A single tyrosine on a strand stood out at a binding site otherwise built from helices. It belonged to the target, a GntR family transcriptional regulator from Cyanophyceae, possibly represented here by one domain.

Target sequence: MNIVLERQSSKPIYLQIRDRISHLIKSGALKAGDRLPSIRALAESLQVNKLTIIEAYSVLEADGIIAARQGSGYFVSSVTSSCNNLTLFCHSGSSIIKYKC

The starting design was a 90-residue minibinder: EEIEENISKKQAVNILKNFIYYFINNIEDMDPEIDDELLQLLSLLRKLEKKPSDSKSLFKKVQKFLKKAPDMSPKEAIKSLIKMIKELLQ

Folding the sequences together gives this model.
């Protein structure tokens, strides 16, 4: 995963990582069900403190953009849907289609 | 008091975040499982911050936790907080 960081930016690095991952998902470069790098692997790749990655992933997970699979790591969420909402959803992670669950 | 409740919830979440960061900064990270539990905890804290809830109940639970926390290992503290936040999110 190639993420370019602006270390002299006033924007915290963990927010830069969050935004870059969100962009990769929106653009389709990361697809629903794709595995994200482990916390250690990404921290080493970007040369940042592990806590920075933990914080970035925690925001993404809290917003439903990624999900943990116990013992398997973090994955792009396939669906954040509610039958009471107009949230886009999907049984298909490759297309944006409005459905009722 | 309504204003105090909202500020108290943010204050309680910030107190917990500062405590967690203190643990991490003062303890060598030797176990990848701690990383995953810490991420889960921080994610749960963000969800709790967004959810309308009784801040008085949260503040009391935080105070009770902080009294016990010095006697806990990092793993025990993280697991205890995860349980506490999950109960509050229900």

All structures were computed, and every verdict on binding is a prediction drawn from a modelled interface rather than a measurement.

The binder's second helix lay along the target's I54, Y57, S58 and that tyrosine, Y74, with salt bridges to target K50, E61 and D63. Its first helix reached target L51 and E55. Each step mutated the binder and was compared with the working design, the best one up to that point.

## Step 1: P32D

Binder P32, in helix 2, only grazed target R40. Relative to the starting design, P32D was predicted to bind better, and it became the working design. The aspartate also just brushed R40, so the contacts did not explain the gain, though a negative charge near an arginine may have helped.

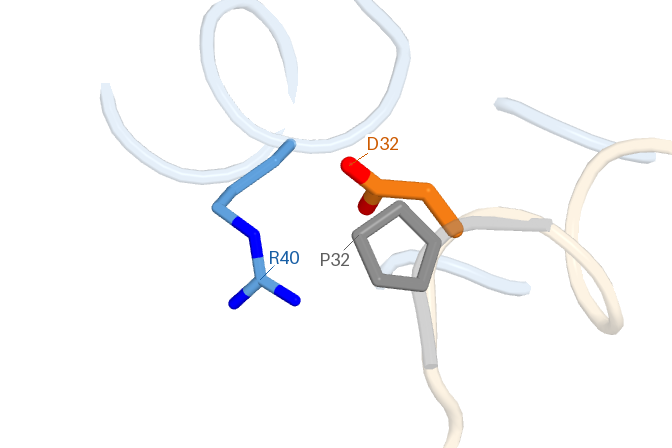
P32D beside target R40, with the old side chain in gray, the new one in orange and target residues in blue. Dashes in these pictures mark polar contacts in a single prediction; only those that persist from model to model count as bonds in the text.

## Step 2: L39V/S43N/R46H

Along helix 2, L39 nestled among target I39, I54, Y57, S58 and Y74, S43 hydrogen-bonded to target E61 and the A62 backbone, and R46 rested on target V59 and A62. Against the working design, the triple mutant lost heavily on predicted binding. It could not be placed reliably on the target, leaving no contacts to interpret.

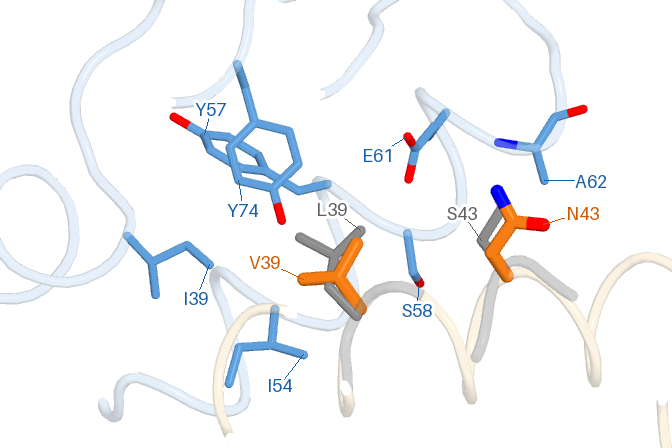
L39V and S43N with target I54, Y57, S58, E61, A62 and Y74.

## Step 3: L39V

Here L39V was made alone, shortening the leucine that lay against the target's isoleucines and tyrosines. According to the model, binding was essentially unaffected, and the mutation was not kept. Valine gave up target I39 but held I54, Y57, S58 and Y74, while binder K47 lost its salt bridge to E61. This tolerance pointed to S43N, R46H or the combination as the trouble in step 2.

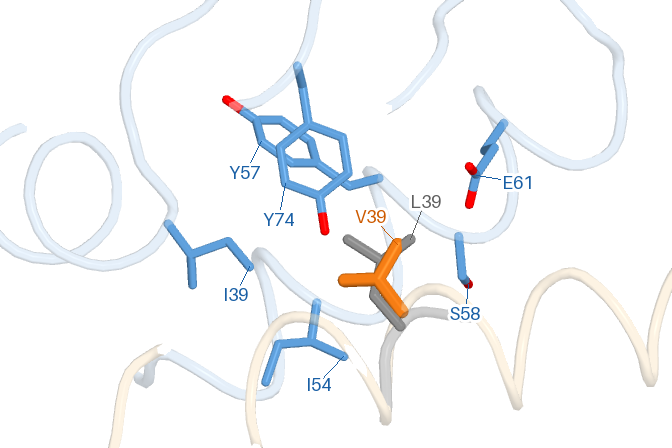
L39V among target I39, I54, Y57, S58 and Y74.

## Step 4: L39I/K50Q

The same leucine became its branched isomer, and binder K50, which paired with target D63, became neutral. Predicted binding deteriorated. Isoleucine retained the leucine's partners, but glutamine scarcely reached D63, and binder M30 and D35 lost contacts with the target's own K50. The missing salt bridge was a plausible cause, though it was not isolated.

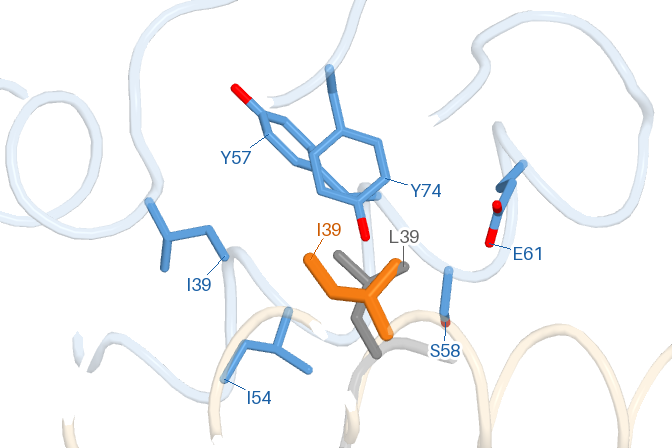
L39I among target I39, I54, Y57, S58 and Y74.

## Step 5: L39W

L39W put the largest side chain where leucine had fitted between target I54, Y57 and Y74. In the model, this made the binder far less sticky, with no dependable bound arrangement. Since valine had been tolerated, the likely problem was bulk: the indole ring may have kept helix 2 from seating.

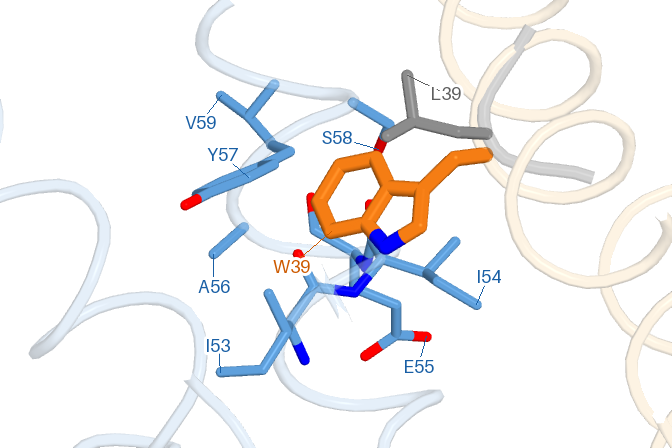
L39W laid onto the earlier design's pose, near target I54, Y57 and S58.

## Step 6: D35N/L39I/L42N

Binder D35 touched target I54 and formed a salt bridge with target K50, L39 filled its hydrophobic niche, and L42 skimmed target I54, E55 and S58. The variant's predicted affinity fell sharply, and its position on the target was uncertain. A polar amide at 42 may have suited the greasy surroundings of I54 poorly, and asparagine generally favors helices less than leucine does, but the mutations could not be separated.

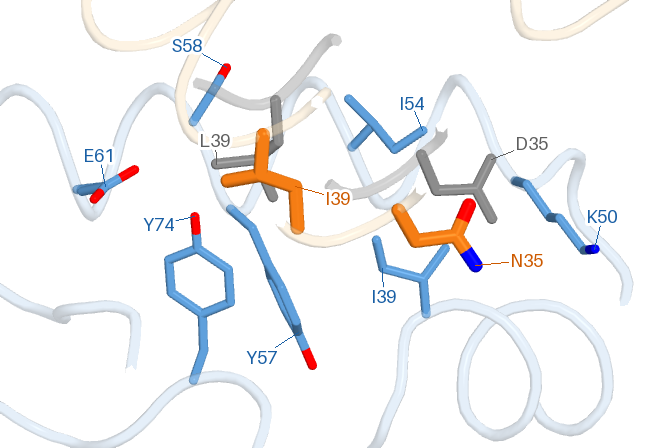
L39I and D35N with target I39, K50, I54, Y57 and Y74.

## Step 7: D32E/L38F/R46V

Binder D32 lay at the fringe of target R40, L38 leaned on target I54, and R46 covered target V59 and A62. Relative to the working design, this variant was expected to bind much worse. No trustworthy complex emerged. A ring at 38 might have crowded I54, or valine at 46 might have been too short to replace the arginine.

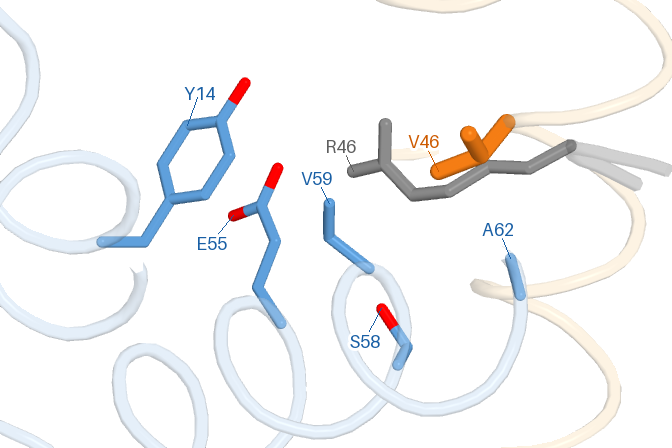
R46V with target E55, S58, V59 and A62.

## Step 8: L39V/F59V/Q63S

The valine substitution at the I54 and Y74 niche returned, joined by mutations of binder F59 and Q63, helix 3 residues with no lasting target contact. This combination won on computed binding and became the working design. V39 touched target I54, Y57, S58 and Y74 as in step 3, and the other two stayed off the interface. Because L39V alone had been neutral, the helix 3 mutations presumably contributed indirectly, in a way the contacts did not reveal.

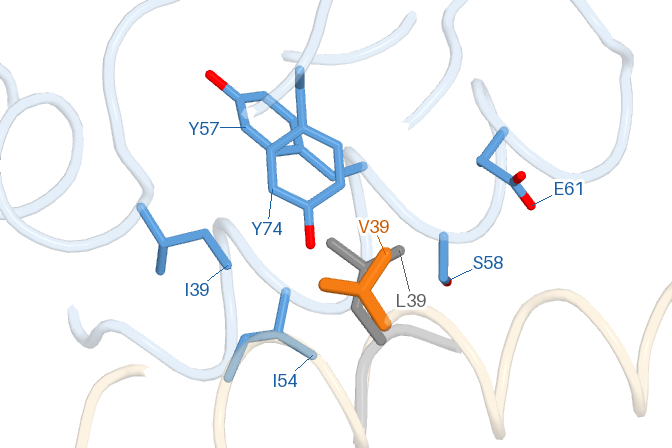
L39V with target I39, I54, Y57, S58 and Y74.

## Step 9: L42F

Binder L42 made only glancing contact with target I54, E55 and S58. According to the model, L42F left binding about the same, and leucine was retained. The ring settled against I54, so there seemed to be room for it, but closer contact brought no evident benefit.

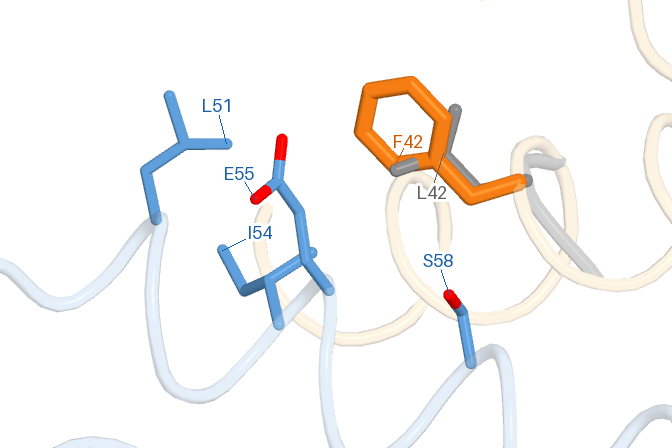
L42F near target L51, I54, E55 and S58.

## Step 10: Y21I/R46K

Binder Y21, in helix 1, lay against target L51 and E55 and hydrogen-bonded to the latter, while R46 rested on target V59 and A62. Predicted binding deteriorated greatly. Isoleucine fell out of contact, although lysine kept V59 and A62, added S58 and formed a salt bridge with E55. Elsewhere, binder D36 lost its hydrogen bond to Y74 and K47 its bridge to E61. The new ion pair apparently could not offset these losses.

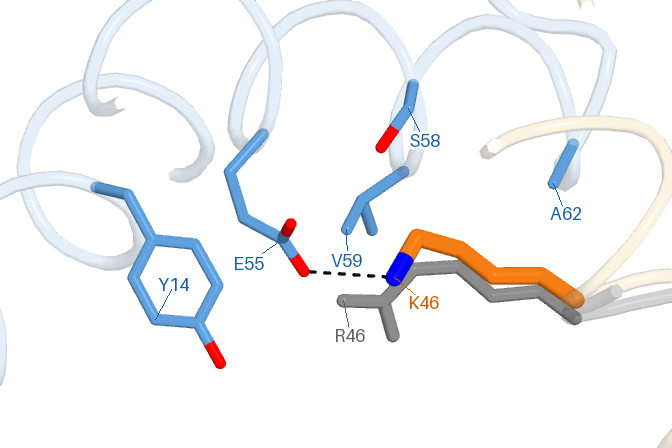
R46K with target E55, S58, V59 and A62.

## Step 11: E1Q/D35M

Binder E1 sat in a loop off the interface, whereas D35 touched target I54 and paired with target K50. The two mutations made the modelled binder stickier and were carried forward. Q1 stayed out of contact, but M35 spread across target I39, R40, K50 and I54, and the backbone hydrogen bond from binder M30 moved from K50 to R40. Methionine can cover both isoleucines and the nonpolar stems of basic residues, which may have outweighed the lost salt bridge, though D35M was not tried alone.

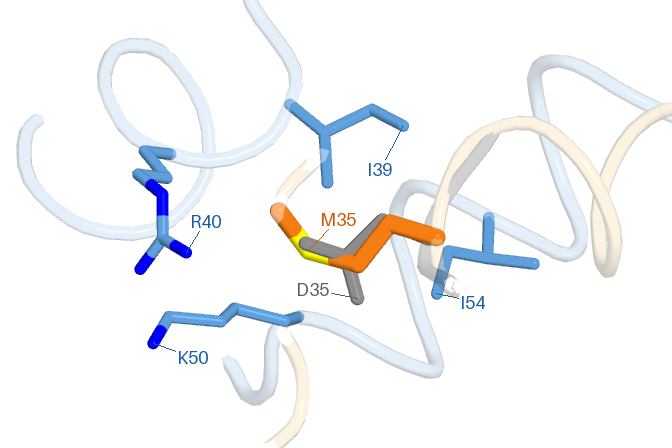
D35M among target I39, R40, K50 and I54.

## Step 12: K50R/E87K

Binder K50 was paired with target D63, and E87, in helix 4, had no persistent partner on the target. The variant's predicted affinity was roughly maintained, and neither mutation was adopted. Arginine preserved the salt bridge and K87 remained off the interface, suggesting that either positive side chain could serve at 50.

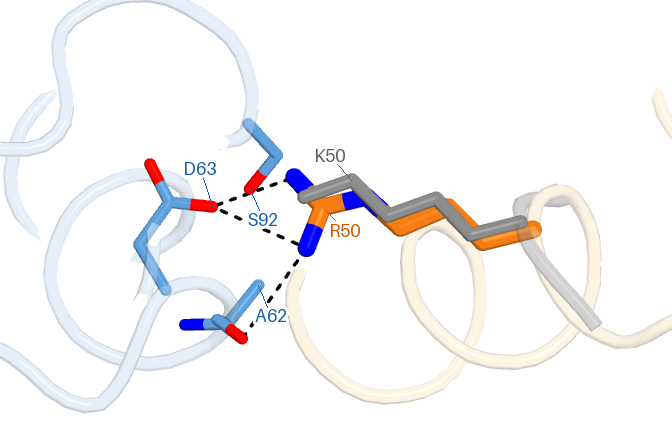
K50R near target A62 and D63.

## Step 13: Y21R/L42F

Binder Y21 held target L51 and E55, and L42 lightly touched target I54, E55 and S58. Relative to the working design, the pair was predicted to bind worse. R21 kept L51 and formed a salt bridge with E55, and F42 met L51, I54 and E55. However, binder I24 left L51, K47 lost E61, and R46 gained a bridge to D63 while nearing the like-charged target R18. Since L42F had been neutral earlier, suspicion fell on Y21R.

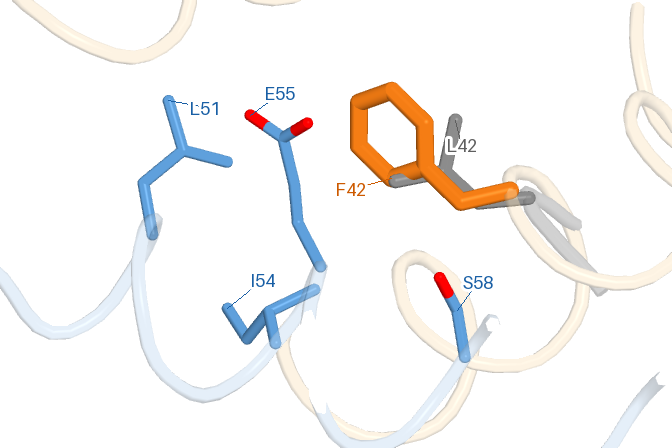
L42F against target L51, I54 and E55.

## Step 14: Y21R/S53I

The tyrosine bonded to target E55 again became arginine, this time with a mutation of binder S53, a loop residue off the interface. Against the working design, the variant lost on modelled binding. Neither new residue held a consistent target contact, so the salt bridge of step 13 looked unreliable.

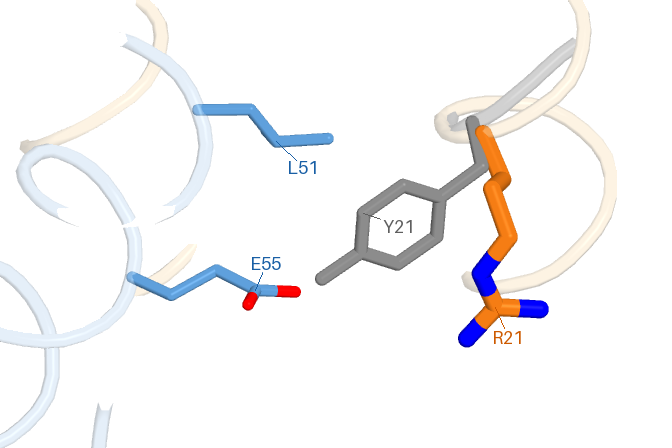
Y21R near target L51 and E55.

## Step 15: Y21R

Y21R alone replaced the aromatic ring that lay on target L51 and E55. According to the model, it decreased binding, and the arginine again failed to engage the target. This tied the loss to position 21. A rigid ring probably combined packing and hydrogen bonding better than a flexible chain could, despite arginine's complementary charge.

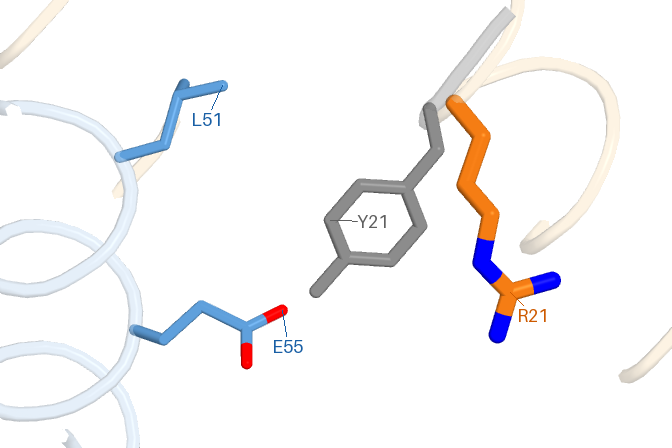
Y21R, as a single mutation, near target L51 and E55.

## Step 16: Y21F/L38K/K47Y

Binder Y21 donated its hydrogen bond to target E55, L38 lay on target I54, and K47 touched target A62 and paired with E61. Predicted binding dropped steeply. F21 drifted out of contact, K38 still met I54, and Y47 traded the salt bridge for a hydrogen bond to the A62 backbone. The binder's links from I24 to L51, D36 to Y74 and K50 to D63 also vanished. The missing hydroxyl and the charge beside hydrophobic I54 could both have contributed.

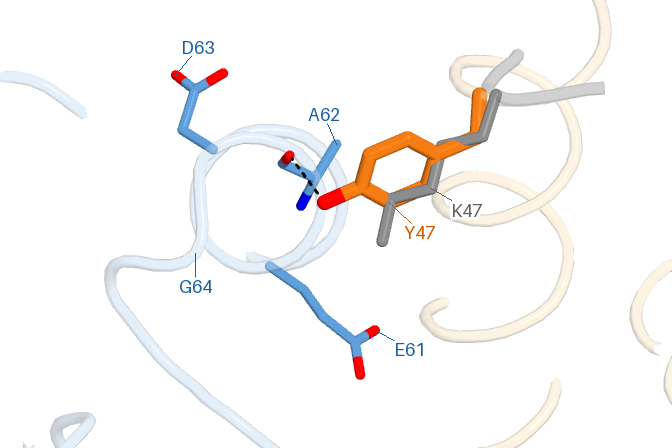
K47Y near target E61, A62 and D63, with the old binder laid onto the new pose.

## Step 17: F23R/L42F/K50R

Binder F23 had no regular target contact, L42 skirted target I54, E55 and S58, and K50 paired with target D63. The modelled variant was about as sticky as the working design and was set aside. R23 stayed clear, F42 touched I54 and E55, and R50 added a hydrogen bond to the A62 backbone while keeping D63. Binder K17 also bridged to E55, yet the extra contacts produced no predicted gain.

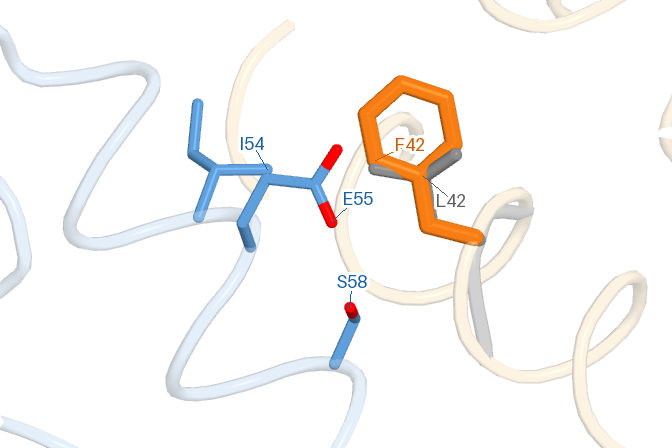
L42F with target I54, E55 and S58.

## Step 18: Y21R/D31S

Binder Y21, the partner of target L51 and E55, was mutated together with D31, a loop residue at the edge of target R40. Predicted affinity decreased. R21 was disengaged, and serine brushed R40 much as aspartate had. The result resembled Y21R alone, so losing the tyrosine was probably enough to explain it.

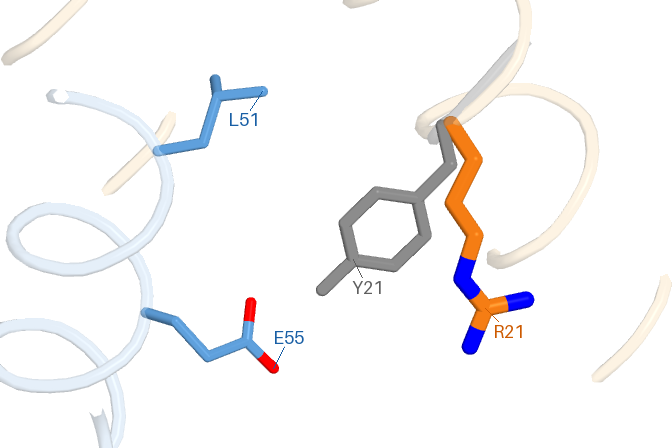
Y21R beside target L51 and E55.

## Step 19: D31L/V39Y/R46L

Binder D31 grazed target R40, V39 sat among target I54, Y57, S58 and Y74, and R46 lay over target V59 and A62. Relative to the working design, this variant was expected to bind far worse, and no credible docking was found. Tyrosine at 39 echoed the bulky tryptophan of step 5, although the other mutations may have shared the blame.

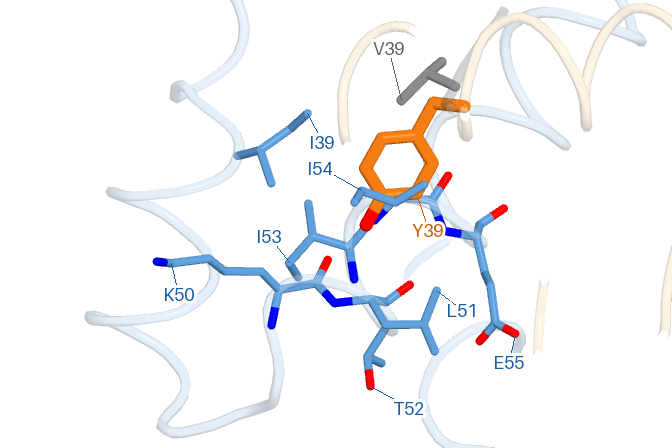
V39Y laid onto the earlier design's pose, near target I39, K50, L51 and I54.

## What the target wants

The best design was that of step 11, carrying E1Q/P32D/D35M/L39V/F59V/Q63S: QEIEENISKKQAVNILKNFIYYFINNIEDMDDEIMDELVQLLSLLRKLEKKPSDSKSLVKKVSKFLKKAPDMSPKEAIKSLIKMIKELLQ

It was predicted to bind far better than the start, with a confidently modelled interface in which binder D32 formed a salt bridge with target R40.

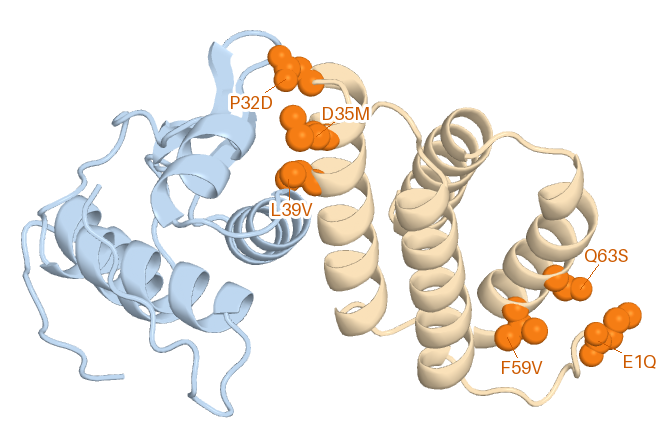
The final complex, with the target in pale blue, the binder in pale orange and side chains that differ from the start as orange spheres.

The predictions favored a nonpolar face on helix 2 around target I54: methionine at binder position 35, leucine at 38, and valine or leucine at 39. Position 42 accepted leucine or phenylalanine. On helix 1, they favored tyrosine at 21, covering target L51 and hydrogen-bonding to E55, with I24 alongside.

Around this core, the favored design placed binder D32 by target R40, D36 by Y74, S43 and K47 by E61, and a positive side chain at 50 by D63. Arginine at 46, over target V59 and A62, looked worth keeping: every variant that replaced it was predicted to bind far worse, though each carried other mutations too.

The models argued against large aromatics at 39 and against replacing Y21, even with a residue able to form a salt bridge. More tentatively, they disfavored polar side chains at 38 and 42 and the loss of charge at 50.